# Antibody Fv substitutions against a Hydrocarboniphaga ThiS family protein

The target is a ThiS family protein from Hydrocarboniphaga.

Target sequence: MESMNTITIRFWGITARLAGAEQRVLQLSAGARVADAVEHLRLDATLSGELPRCAYAVGDDMVGLDHPLADGDELSVLPPVSGG

Starting Fv, numbered sequentially along each chain: VH: EVQLQESGPSLVKPSQTLSLTCSVTGDSIKNMFLSWIRKFPGNKLEYMGYIFNDRFIYYHPSLKSRISITRDTSKNQHYLQLSSVTTEDTATYYCANGPDEYWGEGTLVTVSA VL: DIVLTQSPATLSVTPGDSVSLSCRASQSVDILLHWYQQKSHESPRLLIKYASDLESGIPSRFSGSGSGTDFTLSINSVETEDFGMYFCQQQYSFPLTFGGGTKLEIK

The predicted pose of the binder on its target:
Amino acid sequence: MESMNTITIRFWGITARLAGAEQRVLQLSAGARVADAVEHLRLDATLSGELPRCAYAVGDDMVGLDHPLADGDELSVLPPVSGG
Amino acid sequence: EVQLQESGPSLVKPSQTLSLTCSVTGDSIKNMFLSWIRKFPGNKLEYMGYIFNDRFIYYHPSLKSRISITRDTSKNQHYLQLSSVTTEDTATYYCANGPDEYWGEGTLVTVSA
Amino acid sequence: DIVLTQSPATLSVTPGDSVSLSCRASQSVDILLHWYQQKSHESPRLLIKYASDLESGIPSRFSGSGSGTDFTLSINSVETEDFGMYFCQQQYSFPLTFGGGTKLEIK
């Protein structure tokens, strides 16, 4: 039995323009991580090329792709931090 | 031609707060990631943390209780504060900005009684 | 914490040799692995980002490969300005971590 978490995605800078929105809502399985949310977003062809280079935050905290997501989390998609 | 320059004390006593300034010229820091990295004796690097737009924060967990990274966009500067220093905090401190990566020259800070 | 193990610790070569530097992660970091060079008395310089993307202004003799846990920085025909320290750094998992470095030195 699989429960679903609701995750709000916020887009910043160039990612907002590519997404055509400042936010989206995703439904993800319990136990999902930031990488799983990113994989859902890659289905959008306008975002898919940029997503591998983006930085991510949950709430105000910058996180890596292995960070777990909980129901009601806000995941921000940011321009790259390092590697230029 | 973005340029970064660290400034602050080169010698700090144990238990004091280390305060460093990164002065940035050539572009506004408003939309930059603002980072601090240090290099210990023996060539070990540590990514201390960064901020983006005053909201998004990363601090290395071992430093979280005593680190603060802040900025002043009107002065185009960002700052490191590291409280309760010990001799183990002796290192060369670098400021860096992103996503277009620029680094300061680094400043050696020695923590010694 | 993800540990990055760089090998060898020191690599002694003659200018003109081609070399490979290894970085092994304790768990997968996907392609979120970057390579830095640091010469004596200089700041670190980004060489390769995201495992294989050459940073602007870096000579084409540098290249990166790998994904997951095993990464390689290659230098084709080492030049005298290439001697110094090389570090890998991962961006997949917090805390962000660096490898211990490989010293590239003249034989």

All structures and changes in binding described here are computed, not measured.

1. The double mutant heavy N53Y/light S93N is predicted to bind about as well as the parent, which is retained. Heavy Y53 rests against target W12, which the asparagine only grazed, while light N93 loses the serine's hydrogen bond to target D66. Gain and loss may cancel, or both may be minor.

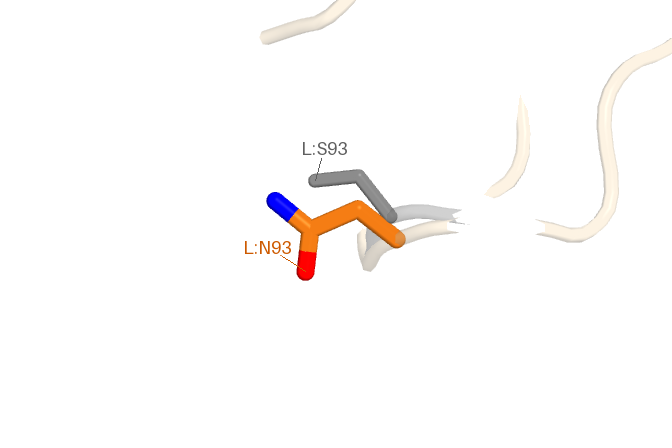
Light S93N, with the old binder overlaid on the new pose and no target residue near enough to draw; close-ups show old side chains in gray, new ones in orange and target residues in blue. Each close-up shows one of several predicted models, with close polar atoms joined by dashes; some don't hold up in repeat predictions, and the text doesn't count them.

2. Heavy R55K, in CDR-H2, is predicted to be neutral and is not kept. The arginine forms salt bridges with target D60 and E74 but lies near the like-charged target R10. Lysine keeps the D60 bridge and packs against target W12, so losing E74 may be offset by new packing and less repulsion.

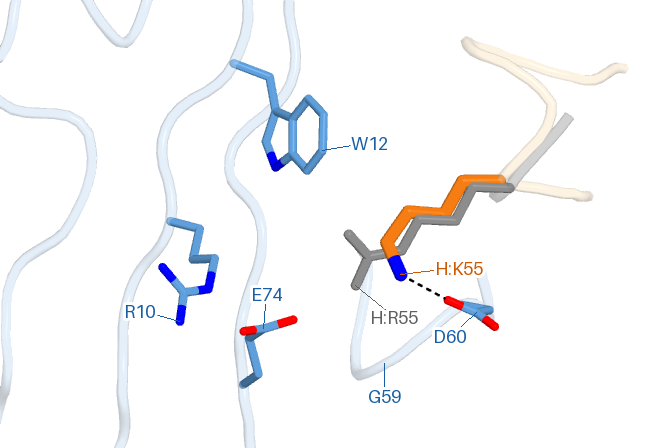
Heavy R55K with target R10, W12, G59, D60 and E74.

3. Light D53E, in CDR-L2, increases predicted affinity and is carried into the parent. Both acids form a salt bridge with target R53. The longer glutamate may reach it with better geometry, although the contacts alone do not explain the gain.

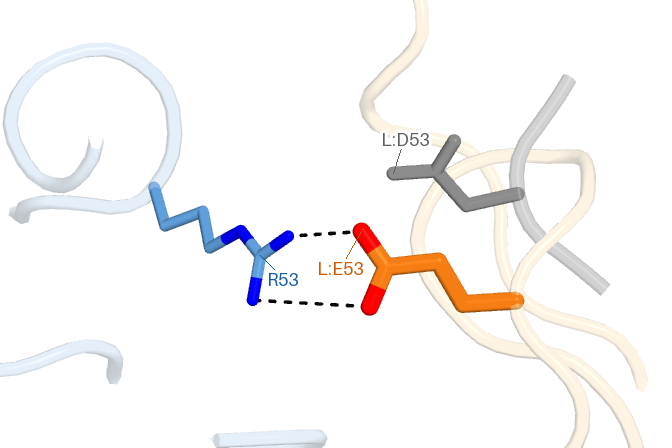
Light D53E with target R53.

4. Heavy P99S/light Y50H is strongly disfavored by the calculation and is discarded. In the parent, heavy P99 of CDR-H3 lies against target P80 and makes a backbone hydrogen bond with G83, while light Y50 packs against target R53. The mutant yields no reliable binding pose. Reduced nonpolar contact is a plausible cause, but the substitutions cannot be separated here.

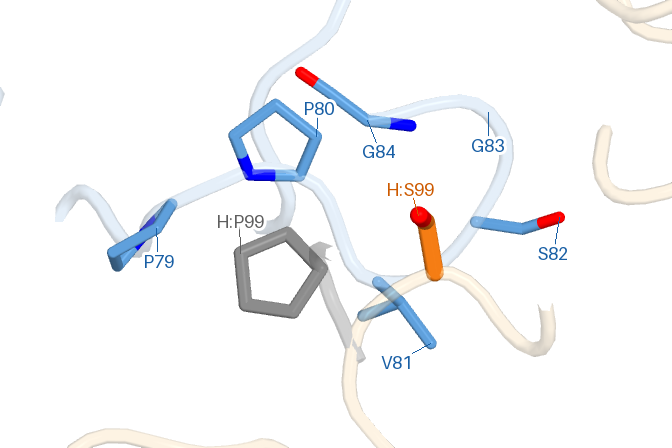
Heavy P99S with target P79 through G84.

5. Heavy F56N is predicted to be severely deleterious, and the parent stands. This CDR-H2 phenylalanine sits against a largely nonpolar patch formed by target W12, A57, M62, S76 and L78. With asparagine, the complex cannot be modelled with confidence, probably because a small polar amide covers that patch poorly.

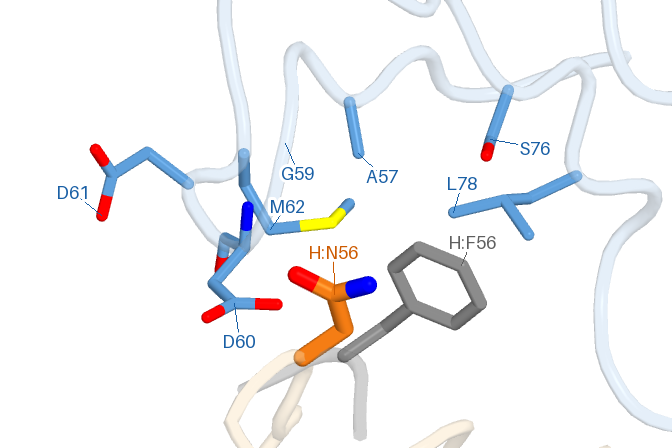
Heavy F56N with target A57, G59, D60, D61, M62, S76 and L78.

6. Heavy I57K is predicted to bind better and becomes the parent. Where isoleucine makes only marginal contact, the lysine residue forms backbone-to-backbone hydrogen bonds with target D60 and M62. The starting design made these with isoleucine, so they do not require lysine. Its positive charge may instead suit the acidic target loop containing D60 and D61.

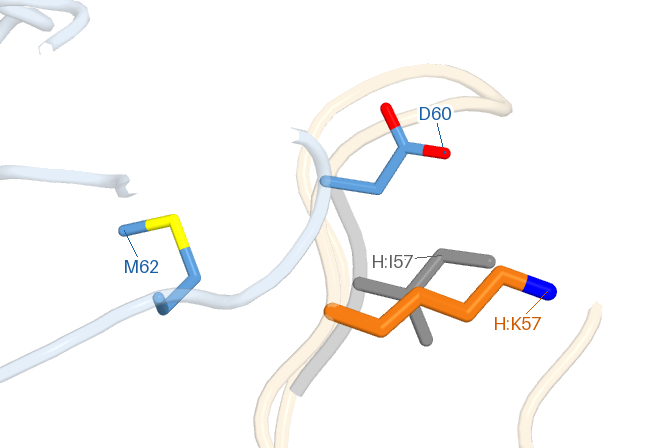
Heavy I57K with target D60 and M62.

7. With light S93T, in CDR-L3, predicted affinity decreases, so serine stays. Threonine fails to hold the hydrogen bond to target D66, and light L32 loses its packing on target L65. Both losses also occur in the neutral mutant 1, so they may not be the whole explanation. The branched side chain may additionally disturb the loop.

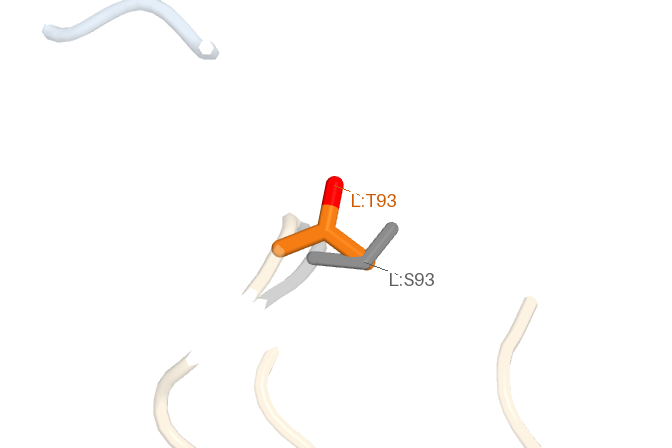
Light S93T, with the old binder overlaid on the new pose and no target residue near enough to draw.

8. Heavy R55Y leaves predicted binding essentially unchanged and is not adopted. Tyrosine gives up the salt bridges to target D60 and E74 and a hydrogen bond to the G59 backbone, and lies against G59 and D60 instead. A positive charge therefore seems dispensable here.

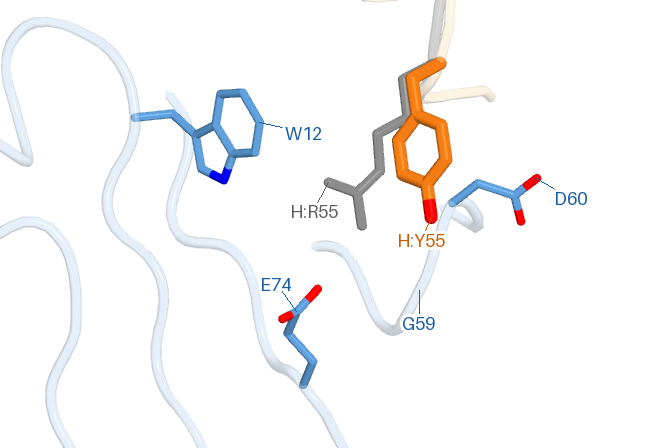
Heavy R55Y with target W12, G59, D60 and E74.

9. Heavy R55Q/light Y50H is predicted to be harmless, but does not displace the parent. Glutamine replaces the salt bridges with a hydrogen bond to target D60 and packing against W12. Histidine still rests on target R53 but lacks the tyrosine's hydrogen bonds to the R53 and S82 backbones. Its tolerance here points to heavy P99S as the likelier liability in mutant 4, although the backgrounds differ.

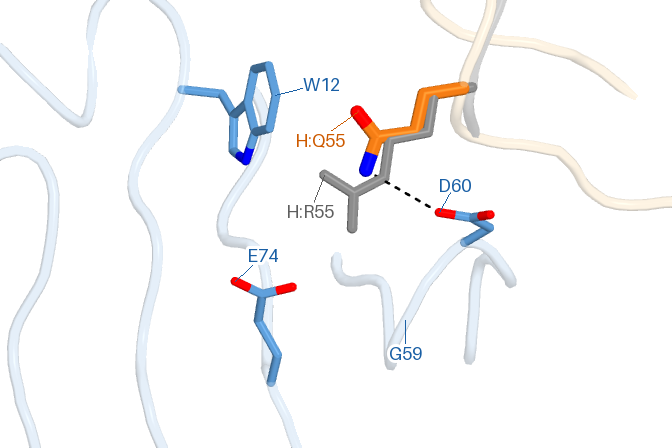
Heavy R55Q with target W12, G59, D60 and E74.

10. Heavy F56I is predicted to bind far worse and is dropped. Isoleucine still touches target W12, A57, M62 and L78 but no longer reaches D60 or S76, and heavy F33 and Y50 lose contact with target P79 and V81, respectively. Hydrophobicity alone appears insufficient: the broad, flat ring may both fill the patch and seat the neighboring residues.

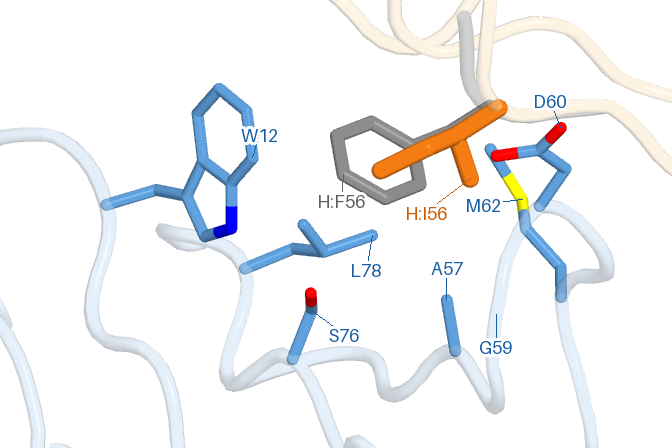
Heavy F56I with target W12, A57, G59, D60, M62, S76 and L78.

11. Heavy R55K, now on the current parent, is again neutral in the calculation and is set aside. Lysine keeps the salt bridge to target D60 and gains packing on W12, but loses the bonds to E74 and the G59 backbone. The arginine's extra polar interactions seem to add little net benefit.

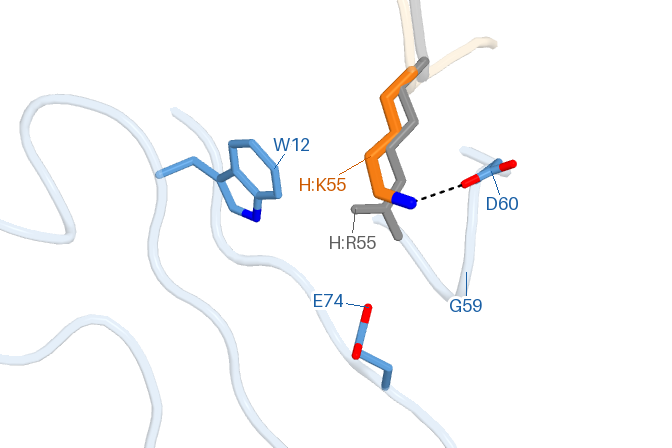
Heavy R55K with target W12, G59, D60 and E74.

12. Predicted affinity decreases sharply for heavy F56V/Y58R, which is not retained. The substitutions remove the ring covering the target's nonpolar patch and a tyrosine that packs against target M62, and no dependable pose results. Given mutants 5 and 10, the small valine could suffice to explain this, leaving the effect of Y58R unknown.

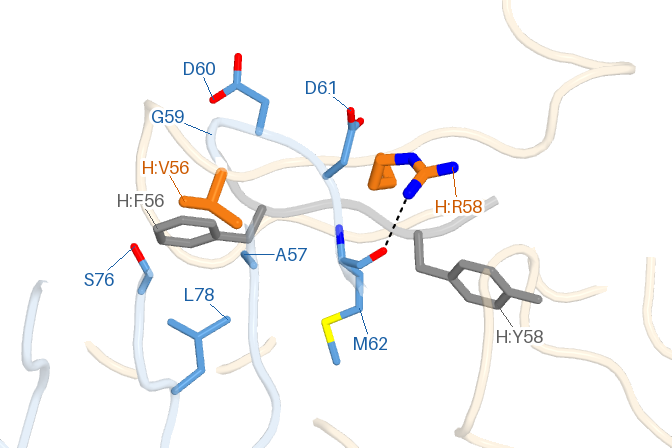
Heavy F56V/Y58R with target A57, G59, D60, D61, M62, S76 and L78.

13. Light I31F/L32Y, in CDR-L1, is favored by the calculation, and both substitutions enter the parent. Light I31 has no stable target contact, whereas F31 packs against target P52. Light Y32 preserves the leucine's contact with target L65, and also packs against P52 and hydrogen-bonds to its backbone. Aromatic rings pair well with proline, which may outweigh heavy P99 losing its contacts with target G83 and G84. Neither substitution is tested alone.

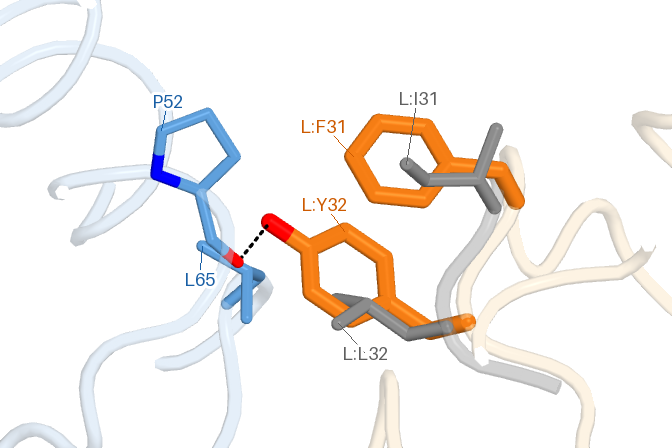
Light I31F/L32Y with target P52 and L65.

14. Heavy F33Y/P99L is predicted to be beneficial and becomes the parent. In CDR-H1, Y33 keeps the phenylalanine's packing on target A55, M62 and V81, loses L78, and adds a hydrogen bond to the P79 backbone. Heavy P99 only brushes target S82, whereas L99 packs against V81 and S82 and forms a backbone hydrogen bond with V81. Leucine offers both a backbone NH, which proline lacks, and nonpolar bulk, which the serine of mutant 4 lacks. Either substitution, or both, may drive the gain.

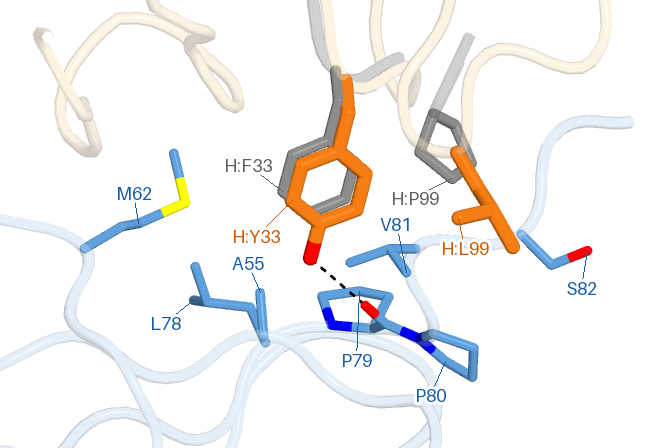
Heavy F33Y/P99L with target A55, M62 and L78 through S82.

15. Heavy Y50R, in CDR-H2, has no appreciable effect on predicted affinity, and tyrosine is kept. Both residues pack against target M62, suggesting that the long arginine side chain can stand in for the ring.

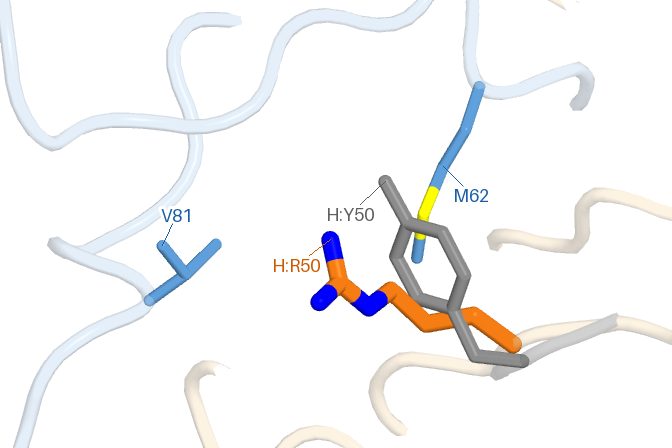
Heavy Y50R with target M62 and V81.

16. Heavy Y33M/light K49M is predicted to be very harmful and is rejected. Heavy M33 retains target A55 and gains a backbone hydrogen bond with P80, but loses M62, V81 and the bond to P79. Light M49, a framework residue, cannot make the lysine's hydrogen bond to target S82. The pose shifts, and despite new contacts elsewhere, heavy K57 loses its backbone bond to target D60 and heavy L99 parts from V81. Either substitution could be responsible.

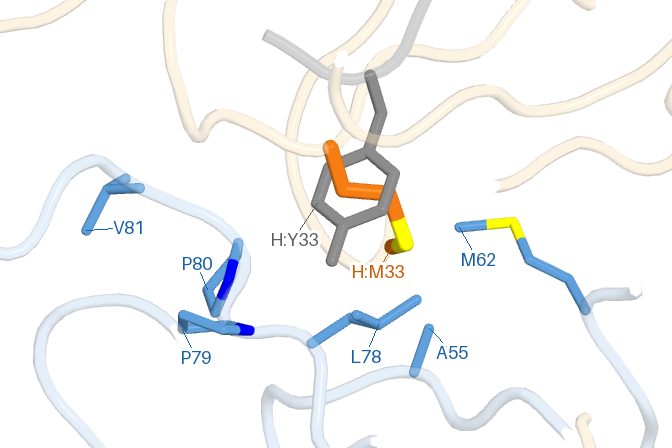
Heavy Y33M with target A55, M62 and L78 through V81.

The best design is mutant 14, which carries heavy F33Y/I57K/P99L and light I31F/L32Y/D53E. It is predicted to bind far better than the starting Fv, with a confidently modelled interface in which heavy K57 also forms a salt bridge with target D61.

Final sequence: VH: EVQLQESGPSLVKPSQTLSLTCSVTGDSIKNMYLSWIRKFPGNKLEYMGYIFNDRFKYYHPSLKSRISITRDTSKNQHYLQLSSVTTEDTATYYCANGLDEYWGEGTLVTVSA VL: DIVLTQSPATLSVTPGDSVSLSCRASQSVDFYLHWYQQKSHESPRLLIKYASELESGIPSRFSGSGSGTDFTLSINSVETEDFGMYFCQQQYSFPLTFGGGTKLEIK

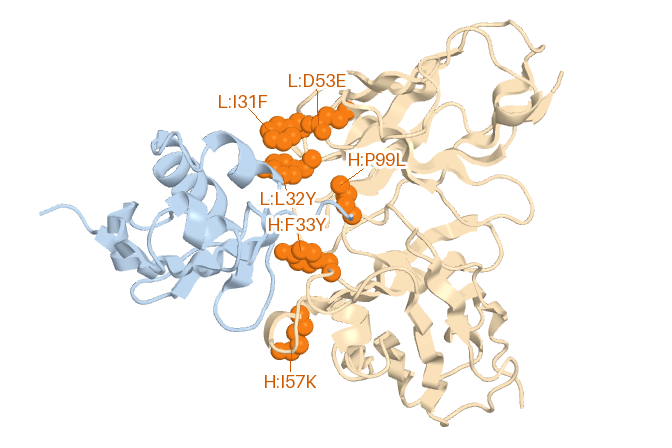
The final complex, with the target in pale blue, the binder in pale orange and side chains that differ from the start as orange spheres.

Overall, the predictions favor an aromatic core, with phenylalanine at heavy 56 covering target W12, A57, M62 and L78. They also favor, as pairs, heavy Y33 and L99 against the target's P79 to S82 segment, and aromatics at light 31 and 32 around target P52. Complementary charges are preferred at heavy 57 (lysine, beside target D60 and D61) and light 53 (glutamate, facing target R53). Light Y92 and F94, never varied, contact target M62 to D66, where serine is preferred to threonine at light 93. Heavy 55 tolerates varied side chains, and heavy 50 accepts arginine. The calculation most clearly disfavors smaller, nonaromatic residues at heavy 56, along with the combinations heavy P99S/light Y50H and heavy Y33M/light K49M.